How does a binder grip a surface of β-strands where oily side chains lie among charged ones? It has to cover the hydrophobic patches while giving nearby charges and backbone groups partners to replace the water they lose. Here the target is large ribosomal subunit protein bL21c from Rhodymeniophycidae, and the binder is a nanobody.

Target sequence: MTYAVLDVSGTQIIVESGKFYDVNHLNANPGDIVHLNRVLFLKGDDNYLVGKPCINSVHVKAIILKHFNNNKVTVFKFKRKKNSRLKKGHRQKLTRIFIQDIIS

Starting nanobody: EVQLVESGGGLVQPGGSLTLSCAASGFTISTYFMAWYRQAPGKKRELVAGILSIGKTVTADSVKGRFTISRDNAKNSVYLQMNSLRAEDTAVYYCAAYDDPPDDPQPLIEYWGQGTLVTVSS

All structures and outcomes here come from computation, not measurement. Numbering is sequential along each chain, with no antibody scheme, and residues belong to the binder unless marked as the target's.

Should Val58 to Asp, Thr59 to Lys and Pro105 to Ile go into an affinity-maturation round? In CDR2, Val58 rests on target Ile63 and Gln100, while Thr59 grazes target Gln100 and Asp101. In CDR3, Pro105 lies against target Phe68. The prediction says no: binding is far worse than the start's. No reliable pose emerges, though a charge beside target Ile63 is one plausible cost.

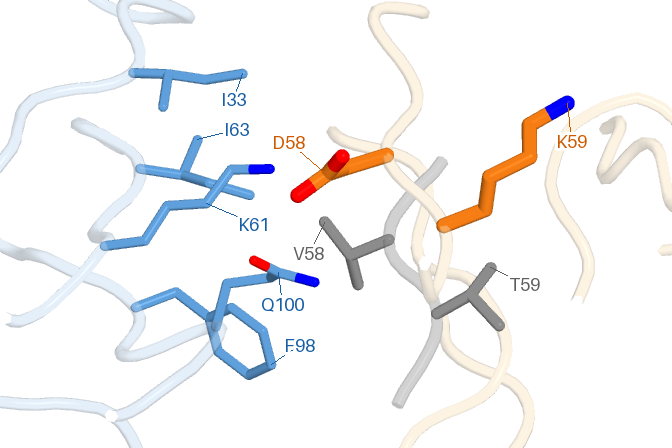
Val58 to Asp and Thr59 to Lys near target Ile63 and Gln100, with old side chains gray, new ones orange and target residues blue. Here and below, any dashes link polar atoms that lie close in one sampled model; the text goes by what most predictions agree on, which may be fewer bonds.

Do Phe33 to Leu, Val58 to Leu and Tyr98 to Leu undermine what the starting design does well? Phe33 in CDR1 touches target Phe20 and Phe98, Val58 meets target Ile63 and Gln100, and Tyr98 in CDR3 leans on target Phe20. Yes, predicted binding weakens. The pose is uncertain, but leucines may cover the target's rings less well than aromatics do.

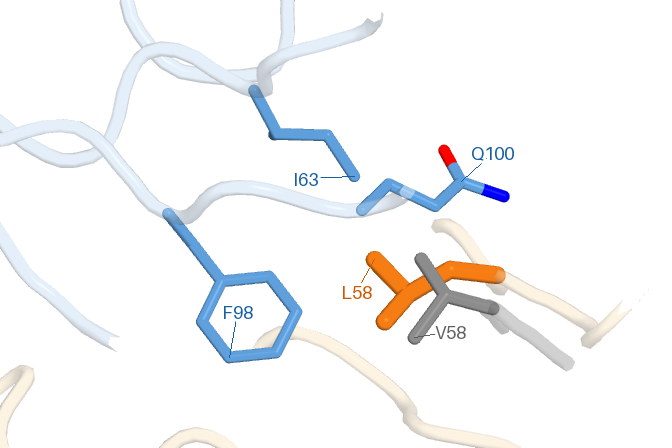
Val58 to Leu beside target Ile63, Phe98 and Gln100.

Is binding worse or better with Phe33 to Trp, Lys56 to Val and Pro101 to Tyr? Phe33 contacts target Phe20 and Phe98. Lys56 touches target Ile33 and hydrogen-bonds to the backbone of target Gly31, while Pro101's backbone bonds to target Lys66. Binding is predicted to be worse. Valine cannot make lysine's side-chain bond, but without a trustworthy pose the cause stays open.

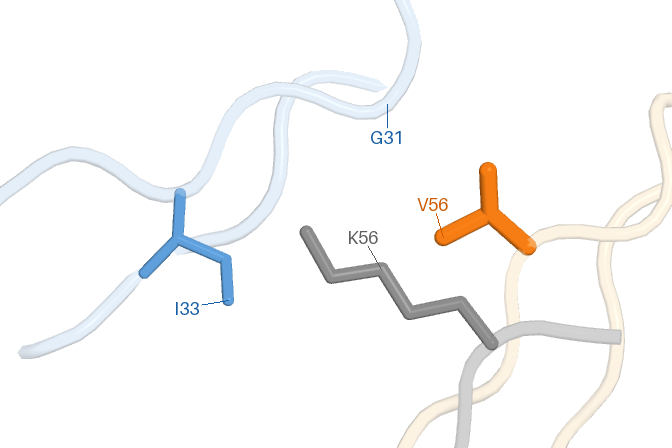
Lys56 to Val beside target Gly31 and Ile33.

Which way does binding move with Pro102 to Asp, at a CDR3 position that only brushes target Lys66? Downward, by prediction, and the candidate cannot be placed reliably. So slight a contact explains little; proline may instead help hold the loop's shape.

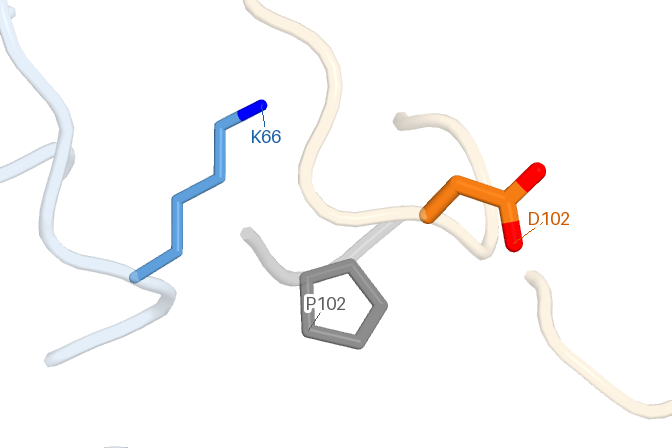
Pro102 to Asp near target Lys66, laid onto the earlier design's pose.

Does the nanobody lose affinity with Val58 to Phe, where valine meets target Ile63 and Gln100? No, it gains predicted affinity. The ring keeps both contacts and also reaches target Phe98, probably filling hydrophobic space that valine leaves open. This candidate becomes the best design so far.

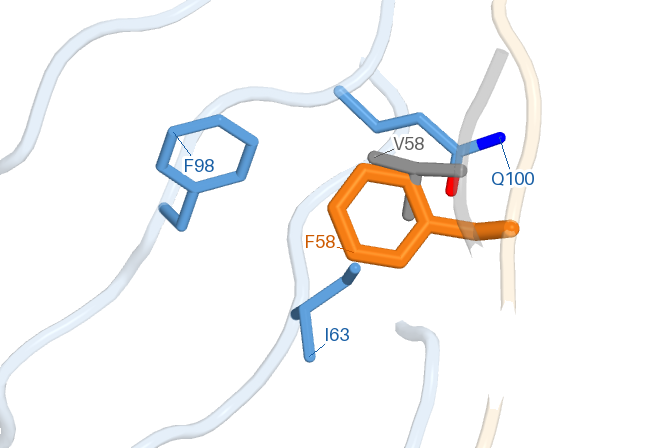
Val58 to Phe among target Ile63, Phe98 and Gln100.

Gain, loss or no change from Leu52 to Thr, Thr59 to Ser and Leu108 to Ile? Leu52 in CDR2 touches target Ile63, Thr59 now makes a backbone hydrogen bond to target Gln100, and Leu108 in CDR3 rests on target Phe20 and Arg96. A gain is predicted, and all three are carried forward. Thr52 and Ile108 keep the same partners, while Ser59 loses the bond and Asp61 stops packing against target Asp101. Gln106 gains a backbone bond to target Arg96, suggesting a better-seated CDR3.

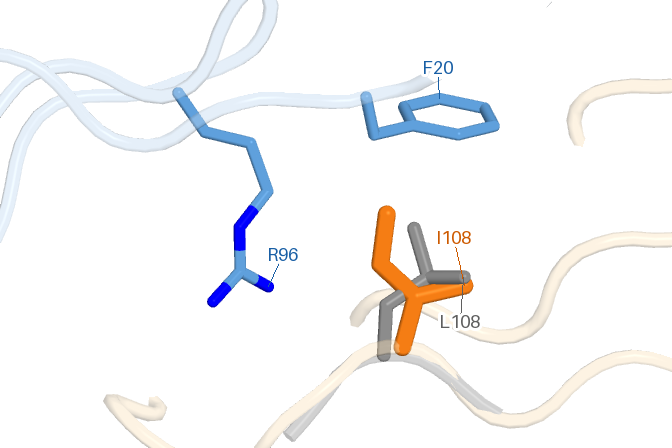
Leu108 to Ile beside target Phe20 and Arg96.

Do Lys56 to Arg, Phe58 to Asn and Pro101 to Ser belong in a maturation round? Lys56 engages target Gly31 and Ile33, Phe58 covers target Ile63, Phe98 and Gln100, and Pro101's backbone bonds to target Lys66. No, modelled binding falls far below that of the best design so far. There is no dependable pose, though losing the ring is a likely contributor.

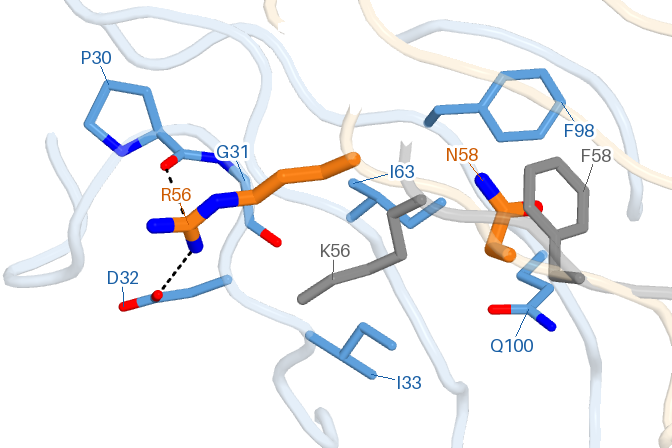
Phe58 to Asn and Lys56 to Arg near target Gly31, Ile33, Ile63 and Phe98.

Does Ile108 to Leu, at the contact with target Phe20 and Arg96, undermine the best design so far? Yes, computed binding is weaker. Leucine touches the same residues, so the difference may lie in the fit of isoleucine's more constrained, β-branched side chain. This reversal suggests that Ile108 contributes to the earlier gain.

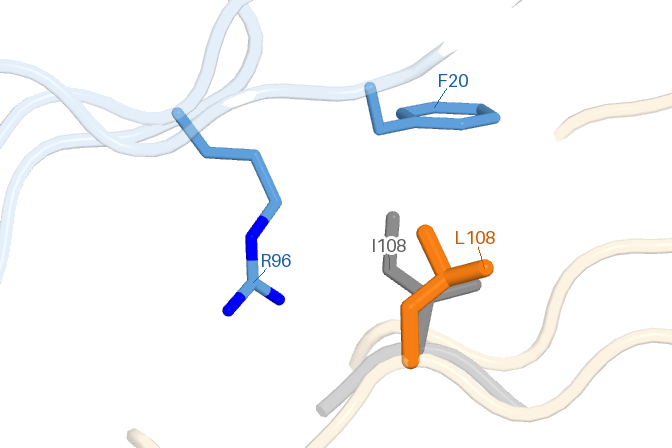
Ile108 to Leu beside target Phe20 and Arg96.

Is binding worse or better with Pro101 to Tyr and Pro105 to Met? Pro101 bonds through its backbone to target Lys66, and Pro105 sits against target Phe68. The prediction is worse. Tyr101 keeps that bond and adds one to target Arg96, but Met105 finds no lasting contact, and Lys56, Asp104 and Gln106 lose hydrogen bonds to the target. Removing the prolines may loosen the loop.

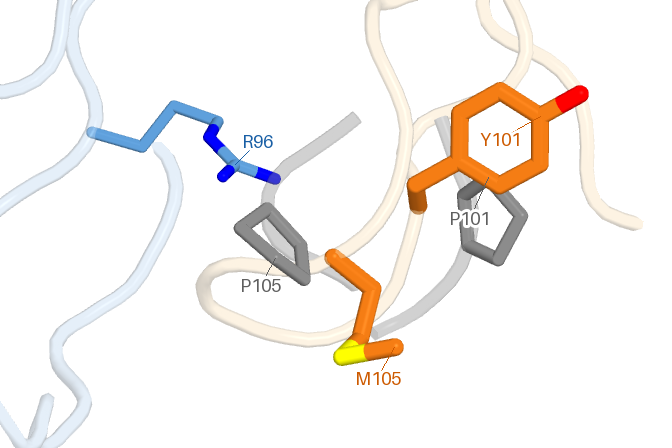
Pro101 to Tyr and Pro105 to Met near target Arg96, with the old binder laid onto the new pose.

In which direction do Phe58 to Ile and Tyr98 to Leu move binding? Phe58 spans target Ile63, Phe98 and Gln100, and Tyr98 meets target Phe20. Predicted binding moves steeply downward, leaving the pose unresolved. Both mutations swap a broad ring for a smaller branched group, and either could be responsible.

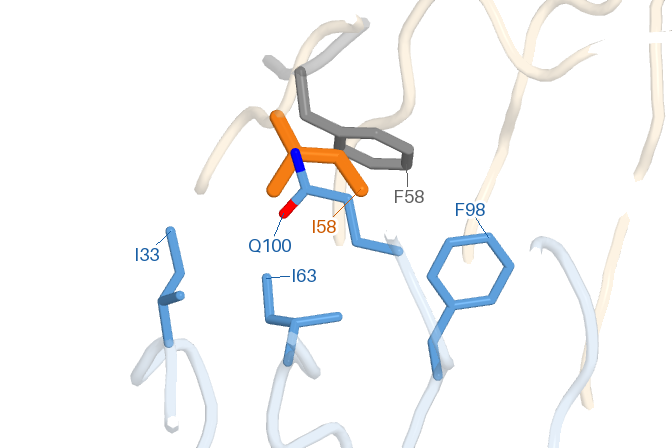
Phe58 to Ile among target Ile33, Ile63, Phe98 and Gln100.

Is affinity lost with Phe58 to Tyr, which adds a hydroxyl to the ring lying on target Ile63, Phe98 and Gln100? Yes, the predicted loss is large. Tyr58 reaches target Ile33 and bonds to the backbone of target Gly31, and Ser59 gains a backbone bond to target Gln100. However, the ring leaves target Phe98. Accommodating the hydroxyl may cost packing that the new bonds cannot repay.

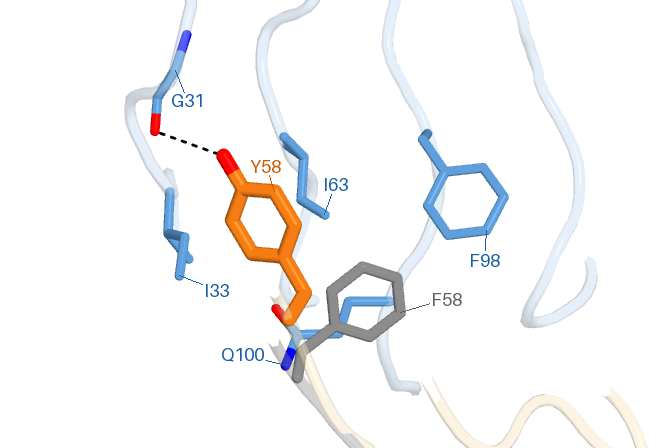
Phe58 to Tyr among target Gly31, Ile33, Ile63, Phe98 and Gln100.

Gain, loss or no change from Tyr98 to Ile, Asp100 to Ser and Pro107 to Ala? Tyr98 touches target Phe20, Asp100 forms salt bridges with target Lys66 and Arg96, and Pro107 skims that arginine. A large loss is predicted, with no credible pose. Neutral serine cannot form salt bridges, although the missing ring could matter as much.

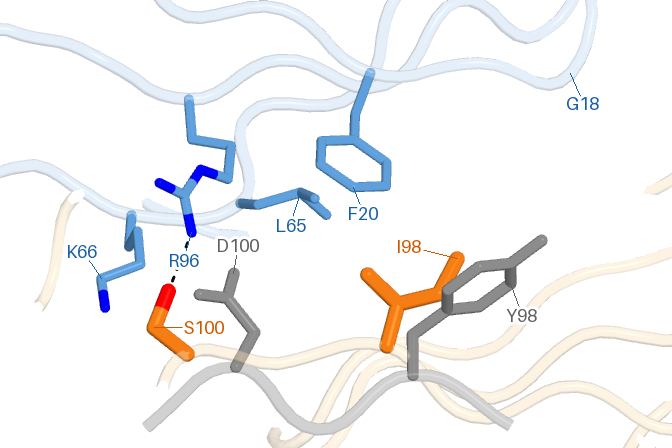
Asp100 to Ser and Tyr98 to Ile near target Phe20, Lys66 and Arg96.

Should Tyr98 to Leu alone, opposite target Phe20, go into a maturation round? No, it is expected to weaken binding greatly. The new contacts are uncertain, but the result suggests that a hydrophobic side chain is not enough here and that tyrosine's flat ring matters.

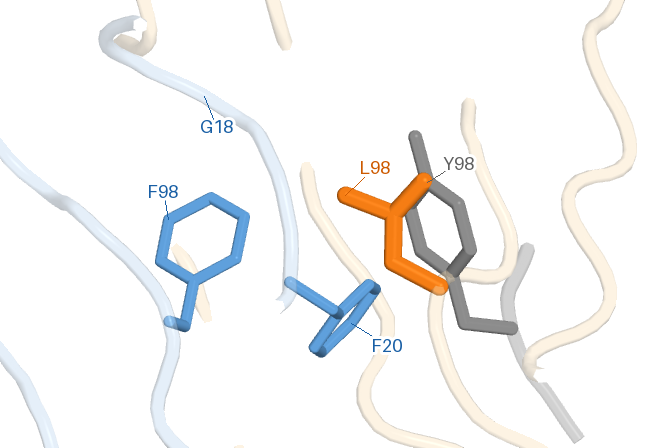
Tyr98 to Leu near target Gly18, Phe20 and Phe98.

Does Phe58 to Asn alone undermine the hold on target Ile63, Phe98 and Gln100? Yes, severely, according to the prediction. Asn58 still touches target Ile63 and Gln100 but misses target Phe98, and Lys56 loses its bond to target Gly31. A small polar amide seems a poor cover for this oily patch.

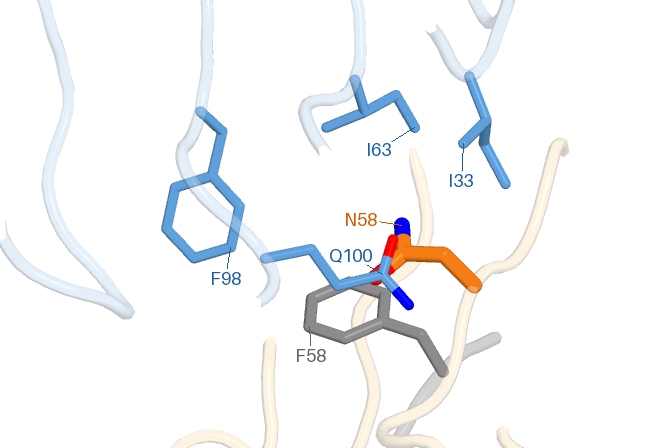
Phe58 to Asn among target Ile33, Ile63, Phe98 and Gln100.

Is binding worse or better with Phe33 to Val, where the ring now contacts target Phe20, Leu65 and Phe98? Far worse, as modelled. No pose can be trusted, but valine is probably too short to span this hydrophobic cluster.

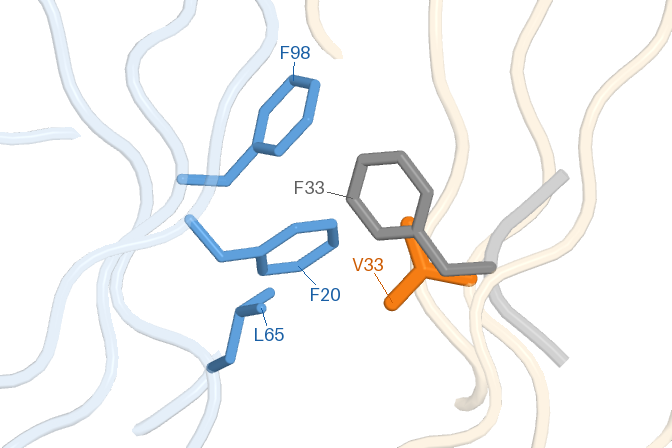
Phe33 to Val beside target Phe20, Leu65 and Phe98.

Which way does binding go with Asp100 to Val and Ile108 to Leu? Asp100 pairs with target Lys66 and Arg96, while Ile108 lies on target Phe20 and Arg96. The computed direction is sharply downward. Val100 hardly reaches the target, Leu108 keeps only target Phe20, and Lys56, Asp104 and Gln106 lose their hydrogen bonds to the target. Leu108 alone costs less, which points to the lost salt bridges.

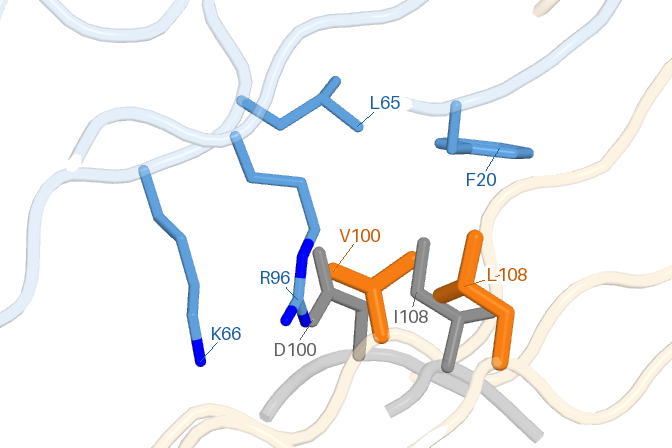
Asp100 to Val and Ile108 to Leu near target Phe20, Leu65, Lys66 and Arg96.

Does the nanobody lose affinity with Thr52 to Leu and Ile108 to Pro? Thr52 touches target Ile63, and Ile108 touches target Phe20 and Arg96. No, predicted affinity rises, and both mutations are kept. Each position retains its partners. Ser59 and Pro105 gain backbone bonds to target Gln100 and Arg96 respectively, although Phe33 leaves target Leu65. Proline may stiffen CDR3 in a useful shape, but its share cannot be separated from leucine's.

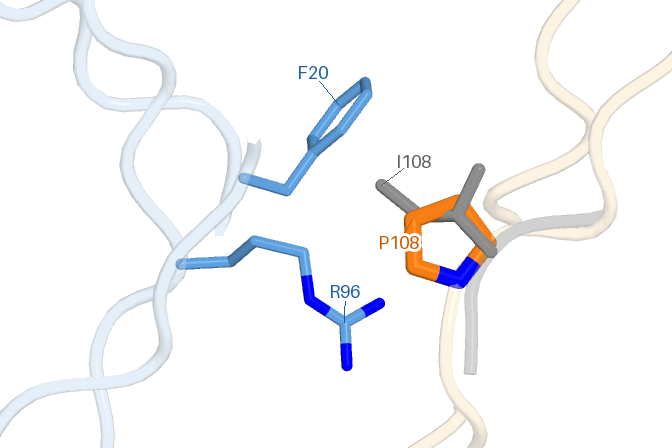
Ile108 to Pro beside target Phe20 and Arg96.

Which design is best overall? It is this one, which differs from the start by Val58 to Phe, Thr59 to Ser and Leu108 to Pro. Its predicted binding is far better than the start's, with moderate confidence in the modelled interface.

Final sequence: EVQLVESGGGLVQPGGSLTLSCAASGFTISTYFMAWYRQAPGKKRELVAGILSIGKTFSADSVKGRFTISRDNAKNSVYLQMNSLRAEDTAVYYCAAYDDPPDDPQPPIEYWGQGTLVTVSS

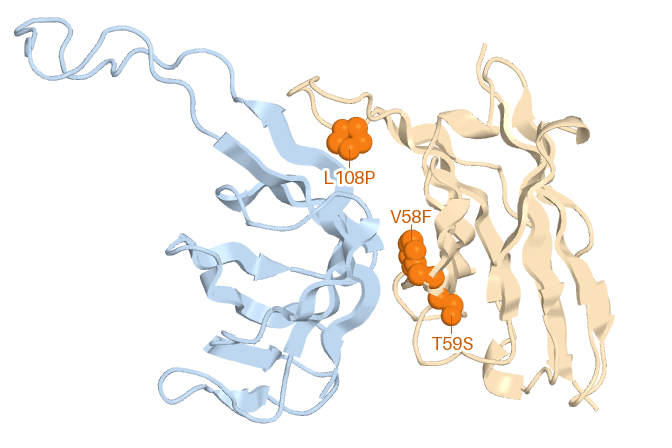
The final complex, with the target pale blue, the binder pale orange and side chains that differ from the start as orange spheres.

What does this target want from a binder? The predictions favor aromatic cover for target Phe20, Ile63 and Phe98, supplied by the binder's Phe33, Phe58 and Tyr98. Beside it, they favor acidic Asp100 between target Lys66 and Arg96, within a proline-rich CDR3 whose backbone bonds to both. Position 108 appears to suit a constrained residue, either isoleucine or, alongside Leu52, proline. Framework residues such as Tyr37 and Leu47 also make contact, but their preferences are untested.

The predictions argue against shrinking the aromatic side chains, placing a polar group at position 58, removing the charge at 100 or replacing the CDR3 prolines. They also caution against trading hydrophobic packing for an extra hydrogen bond.